# Editing a minibinder against a ribosomal protein acetyltransferase

The target is ribosomal protein S18-alanine N-acetyltransferase from Actinomycetota.

Target sequence: MRTVPALRAQVRLRPMCDADVDAVLALDALVHSTAWSPDFLRSHLDLPDSRTNLVAELNGGLVGHGALLVVADEGHVTTVAVTPDHQRMGVGRVLLAALCRDAGRRGLVAMTLEVRVSNAAAIALYRRFGFAPSGVRPGYYADDGEDALIMWIHDVGGPGFKARVDEEAGRG

Starting binder sequence: MSKEEAFDKVLDLLAKYGDKDEIPKEIKSDPDKALEKAREKFKNPEAIYLYLEAAQLYKQIKAQQ

Backbone model:
């Protein structure tokens, strides 16, 4: 924790490109993220109007990635994943802040995501940004049959959303 | 890539998860219903998001006409 503010200041976000796909897939497998297929991820790079795909780099190395899918006026956070060595160091917060800001720039009115019911750390992070539980999807995760907690923000275009995102991005 | 090409590409990926002949018919007959019912129709996350995207693309294609 003592170096988290300095480490977050060094994290760089950039758009995902095709050359990143294999490393992103390896990261997802390592941290038991949702198992997106290679074809699914590459299709996202071909369809940028409705997608935002970011990679997070530290010292030139891939340390995380995050993704947003636009469906109508809603932003669906499909991934926030961070390498084990850099978890709890603010990388997930940086990624999530960028996706929330992207949703605001796009004029979206809501955001949603699914998260393993057992992932207390991720749930706590999402709650800080204003995501609230709204239900459960039984057996959502194919690898072990774990349920997903469904979380929503309904005030993306409303008062205080930008201030809340800026506060969390600056937490240090 | 045109929206029509994107729609066909997404349908090709989606065919892995369901009836390749019936899914396009369902989407085209009522894309708003498809958007509402995606998570009832599929349990697999990838299938859900491909179905949502296909339905949204079809709506956009029709809106251009």
């Amino acid at each position: 924790m003592r170096t988290v503010p300095a480490l977050r200041a060094q994290v760089r976000l950039r758009p995902m490109c095709d050359a990143d796909v294999d490393a992103v897939l390896a990261l997802d497998a390592l941290v038991h993220s949702t198992a997106w297929s290679p074809d699914f991820l590459r299709s996202h790079l071909d369809l940028p109007d409705s997608r935002t795909n970011l990679v997070a780099e530290l010292n030139g190395g891939l340390v995380g990635h995050g993704a947003l899918l636009v469906v109508a006026d809603e932003g669906h956070v499909t991934t926030v994943a961070v390498t084990p060595d850099h978890q709890r160091m603010g990388v997930g917060r940086v990624l999530l802040a960028a996706l929330c800001r992207d949703a605001g720039r796009r004029g979206l009115v809501a955001m949603t995501l699914e998260v393993r019911v057992s992932n207390a750390a991720a749930i706590a992070l999402y709650r800080r940004f204003g995501f609230a539980p709204s239900g459960v999807r039984p057996g959502y995760y194919a690898d072990d049959g774990e349920d997903a907690l469904i979380m929503w923000i309904h005030d993306v275009g409303g008062p205080g959303f930008k201030a809340r995102v800026d506060e969390e991005a600056g937490r240090g | 890539m045109s929206k029509e090409e994107a729609f066909d590409k997404v349908l090709d990926l989606l065919a892995k998860y369901g009836d390749k002949d019936e899914i396009p018919k369902e989407i085209k007959s009522d894309p708003d219903k498809a958007l509402e019912k995606a998570r009832e129709k599929f349990k697999n996350p990838e299938a859900i998001y491909l179905y949502l995207e296909a339905a949204q693309l079809y709506k956009q294609i029709k809106a251009q006409q």

All structures and binding outcomes here are computed predictions, not measurements.

## Trial 1: K9R, Y49R

The binder's K9, in helix 1, forms a salt bridge with target D46. Its Y49, in helix 4, nestles among target W36, F40, L69, H76 and T78 and hydrogen-bonds to E114.

Predicted binding is greatly impaired, and the starting design remains the baseline. No reliable complex emerges, perhaps because arginine's charge suits the largely nonpolar pocket around Y49 poorly.

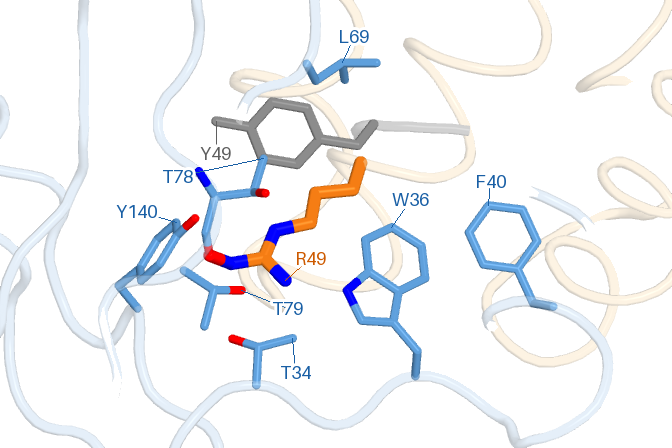
Y49R (old side chain gray, new orange) among target residues (blue) including W36, F40 and L69. Each close-up shows one of several predicted models, with close polar atoms joined by dashes; the text goes by what most predictions agree on, which may be fewer bonds.

## Trial 2: E46D, L50Y

Both helix 4 residues touch target F40, and E46 also contacts target W36 and hydrogen-bonds to S37.

Modelled association is disfavored relative to the baseline. D46 keeps target S37 but loses W36, while Y50 adds a hydrogen bond to the F40 backbone. The binder shifts, possibly to accommodate the shorter acid or larger ring.

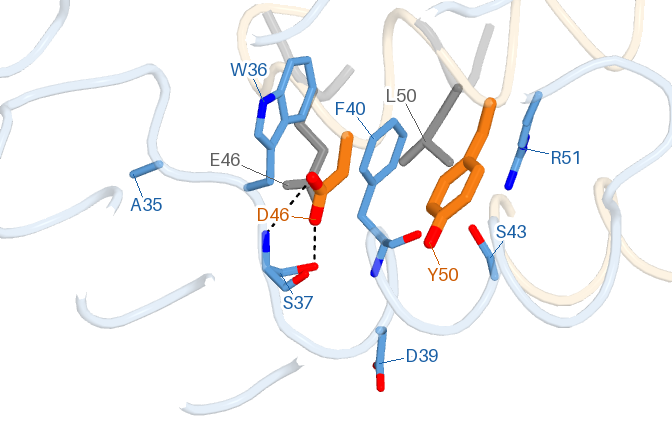
E46D and L50Y beside target W36, S37 and F40.

## Trial 3: K43S, Y49R, E53D

Loop residue K43 grazes target Y140, Y49 fills its pocket, and E53 in helix 4 pairs with target R51.

These edits are predicted to be very detrimental to binding. The binder cannot be placed reliably. Y49R, shared with trial 1, is the natural suspect, though neither trial isolates it.

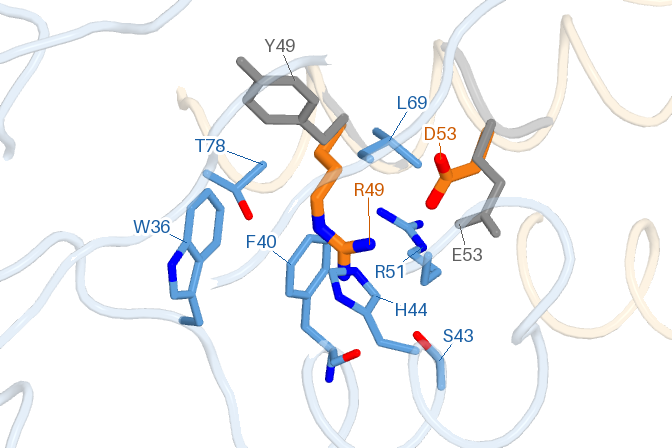
Y49R and E53D, overlaid on the baseline pose, near target W36, F40 and R51.

## Trial 4: Y49V, L50A

These neighboring binder residues both rest against target F40.

Computed binding is severely impaired, with no dependable bound arrangement. Both replacements are nonpolar but smaller, suggesting that this surface needs bulk as well as hydrophobicity.

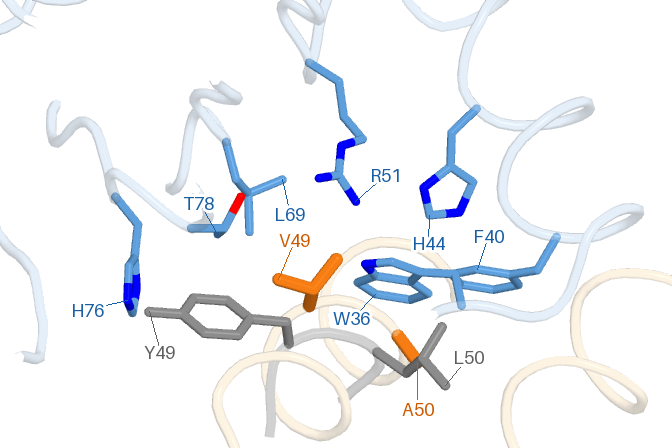
Y49V and L50A facing target W36, F40 and L69.

## Trial 5: L13H, Q56D

L13 in helix 1 lies against target D39. Q56 in helix 4 touches target V71 and hydrogen-bonds to the backbone of V70 and A72.

Predicted association is favored, and both edits enter the baseline. H13 hydrogen-bonds to target D39 and D46 and touches S43. D56 contacts target V71 and A72, keeping the A72 backbone bond. Histidine plausibly suits the acidic patch, but either edit could supply the gain.

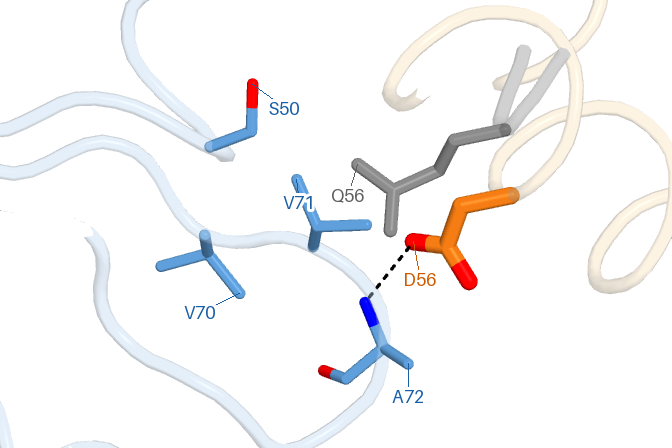
Q56D beside target V70, V71 and A72.

## Trial 6: L35R, I48Q, L57Y

L35 in helix 3 brushes target V71, while I48 and L57 in helix 4 make no lasting target contact.

The combination is expected to harm binding greatly. No trustworthy complex forms. The old contacts do not explain this, though these nonpolar residues may support the binder's own fold.

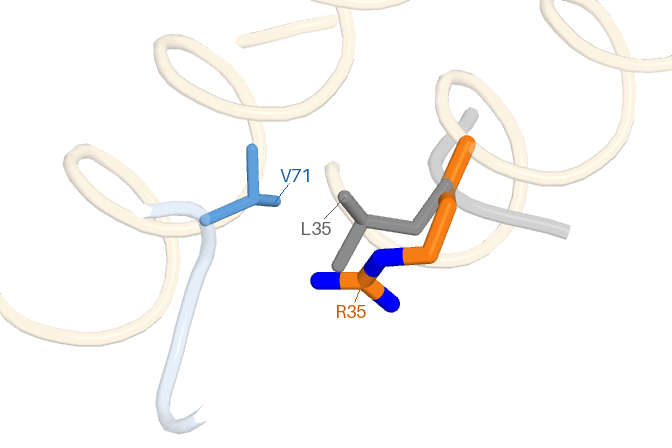
L35R, overlaid on the baseline pose, near target V71.

## Trial 7: V10A, L52V

V10 in helix 1 touches target L47, and L52 in helix 4 touches target V71.

Modelled binding is sharply impaired. V52 still reaches its partner, but A10 does not, and the binder's H13 and K16 lose their links to target D46 and D39, respectively. Trimming these side chains may loosen the seating of helix 1.

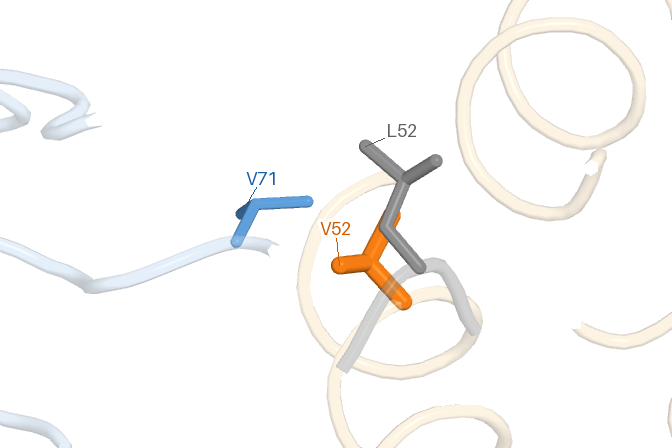
L52V next to target V71.

## Trial 8: R39D, Y49Q, E53F

R39 in helix 3 pairs with target E114 and lies against R137. Y49 occupies its pocket, and E53 bonds to target S50 and R51.

Computed association is strongly disfavored, and the binder's placement is uncertain. Removing the pocket's aromatic ring along with complementary charges probably costs too much.

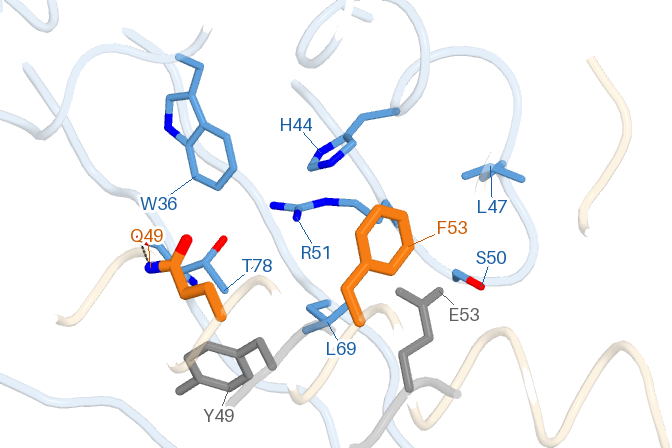
Y49Q and E53F near target W36, R51 and L69.

## Trial 9: M1Y, A6Y, D56Y

The terminal M1 and helix 1's A6 skim the surface around target L47. D56 contacts target V71 and A72.

The edits are predicted to be neutral for binding, so the baseline stays. Y1 has no steady partner, Y6 hydrogen-bonds to target L47, D49 and S50, and Y56 touches target A72 without the backbone bond. Gains and losses may cancel.

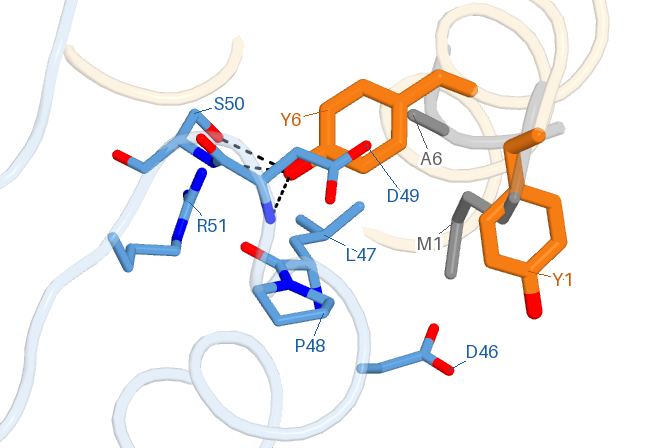
A6Y and M1Y near target L47, D49 and S50.

## Trial 10: H13N, Y17R, E46Q

H13 bonds to target D39 and D46. Y17, also in helix 1, grazes target S37, which the binder's E46 holds by both side chain and backbone.

Predicted binding is greatly impaired. N13 loses histidine's hydrogen bonds, and R17 finds no partner. Q46 bonds to the backbone of target A35 and S37 but gives up F40 and the S37 side chain. The lost polar contacts probably contribute.

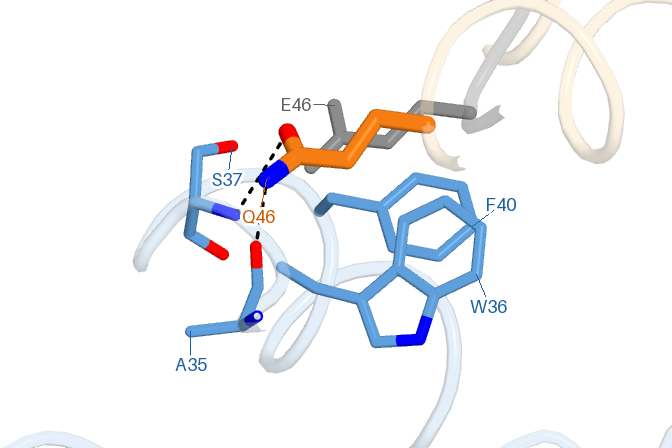
E46Q beside target A35, W36 and S37.

## Trial 11: R39Y, L57Y

R39 forms a salt bridge with target E114, close to the like-charged R137. The binder's L57 has no regular target partner.

Modelled association is heavily disfavored. Without a credible complex, the contacts cannot show which tyrosine is responsible.

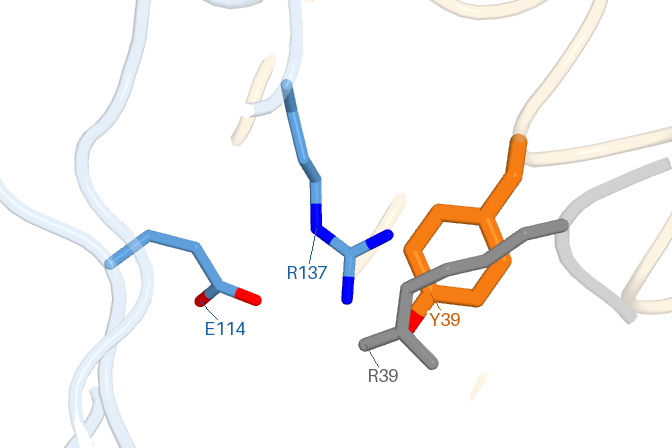
R39Y near target E114 and R137.

## Trial 12: Y49I, D56H

Y49 hydrogen-bonds to target E114 from its pocket, and D56 to the backbone of target A72.

The pair is predicted to be detrimental to binding. H56 keeps the backbone bond. I49 retains target W36, F40, L69 and T78 but loses H76 and E114, suggesting that nonpolar packing does only part of tyrosine's job.

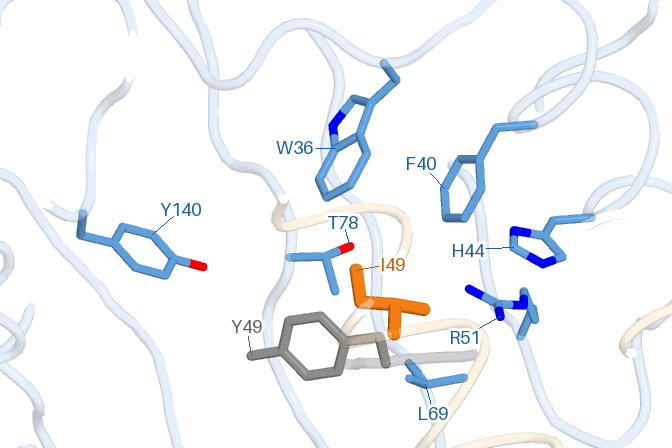
Y49I among target W36, F40, L69 and T78.

## Trial 13: K9Q, K16H, L35Q

K9 leans on target L47, K16 in helix 1 pairs with target D39, and L35 brushes target V71.

Computed binding is severely impaired. Q35 stays marginal, Q9 and H16 disengage, and the binder shifts. Helix 1 probably benefits from positive charge opposite the target's acidic D39 and D46.

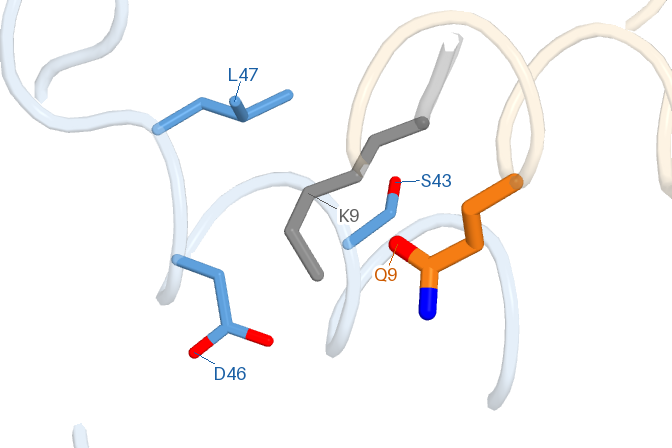
K9Q near target S43, D46 and L47.

## Trial 14: H13L, R39Y, P45R

H13 bonds to target D39 and D46, R39 pairs with target E114, and P45 in helix 4 rests on target W36 and Y140.

Predicted association is favored, and this variant becomes the baseline. L13 again touches target D39. Y39 hydrogen-bonds to target E114 and lies against R137 and Y140. R45 takes over the salt bridge to target E114, hydrogen-bonds to T34 and Y140, and contacts W36 and Y141. Relocating the arginine may preserve charge pairing while easing repulsion from target R137, although no edit is isolated. R39Y is evidently tolerable in this company, unlike in trial 11.

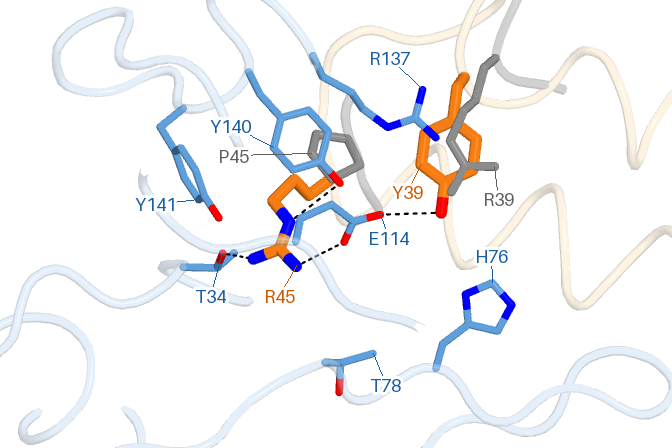
P45R and R39Y near target T34, E114, R137 and Y140.

## Trial 15: A6Q, L35R

A6 and L35 only graze target L47 and V71, respectively.

The edits are expected to be detrimental to binding. Q6 touches target L47 and hydrogen-bonds to D49, R35 pairs with target E74, and E53 loses target L69. The contacts do not readily explain the decline, though exposed polar bonds often gain little over bonds to water.

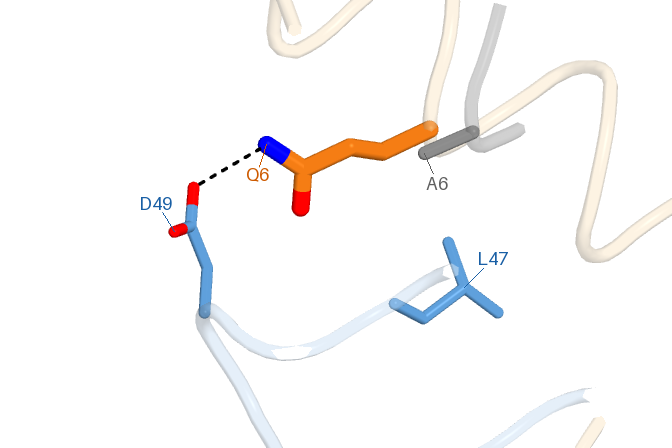
A6Q beside target L47 and D49.

## Trial 16: I48Q, L57Y

I48 lightly touches target Y140, while L57 makes no lasting target contact.

Modelled binding is greatly impaired, with no reliable placement. This echoes trial 6 without L35R, again hinting that one or both residues support the binder's structure.

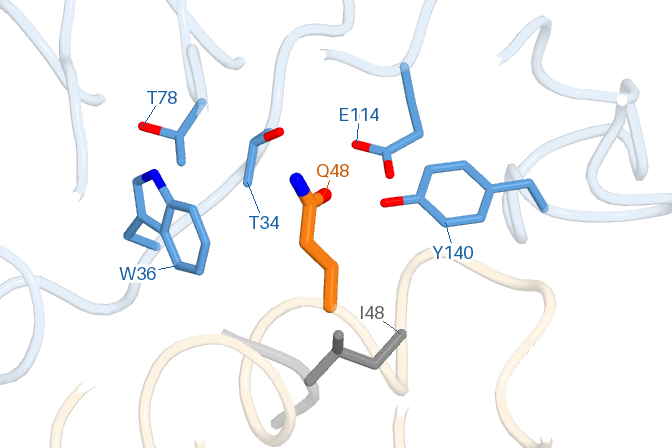
I48Q near target W36, E114 and Y140.

## Trial 17: L35R, L57Y, I61V

L35 skims target V71, and neither L57 nor I61 in helix 4 steadily engages the target.

Computed association is disfavored relative to the baseline. R35 rests on target V71 and Y57 hydrogen-bonds to target S50, but R45 loses its salt bridge to target E114. Peripheral gains may come at the expense of central contacts.

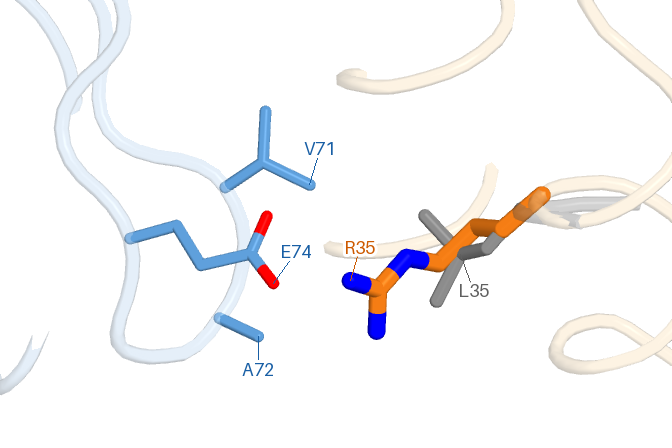
L35R near target V71, A72 and E74.

## Trial 18: L35I, Y49A, D56E

L35 borders target V71, Y49 fills its pocket and bonds to target E114, and D56 holds the backbone of target A72.

The edits are predicted to be highly detrimental to binding. All three new residues make little or no target contact, and R45 loses target W36 and its hydrogen bond to Y140. Emptying the pocket may unsettle neighboring interactions too.

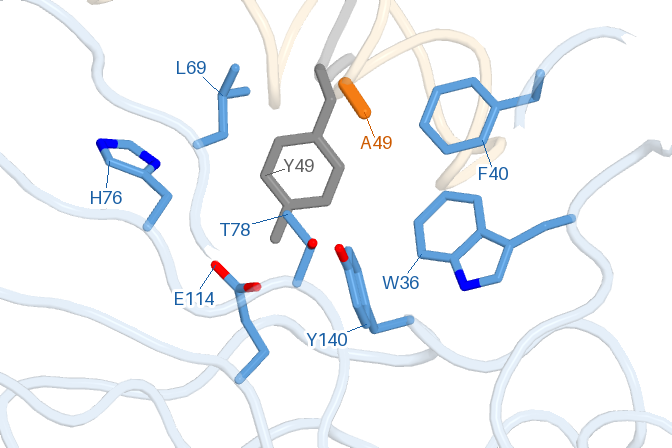
Y49A facing target W36, L69, H76 and E114.

## What this target wants from a binder

The best design comes from trial 14. It differs from the start by R39Y, P45R and Q56D and is predicted to bind far better.

Final sequence: MSKEEAFDKVLDLLAKYGDKDEIPKEIKSDPDKALEKAYEKFKNREAIYLYLEAADLYKQIKAQQ

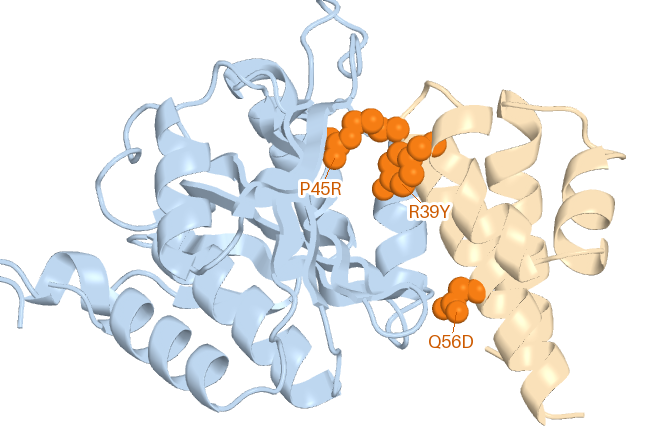
The final complex, with the target pale blue, the binder pale orange, and the R39Y, P45R and Q56D side chains as orange spheres.

The predictions favor an interface built on binder helix 4, with tyrosine at 49 offering a ring to the pocket beside target W36 and a hydroxyl to E114. They also favor arginine at 45 together with tyrosine at 39, both engaging target E114 and Y140.

Around this center, the preferred design places leucines at 50 and 52 against target F40 and V71, and acids at 46, 53 and 56 against target S37, R51 and the A72 backbone. Helix 1 offers lysine at 9 to target D46, and leucine or histidine can serve at 13.

The predictions disfavor every variant that replaces binder Y49, I48 or L57, or alters E46, E53 or L35, although those edits always come with others. They also discourage shrinking nonpolar contact residues or stripping positive charge from helix 1, and extra contacts at the rim bring no assured gain.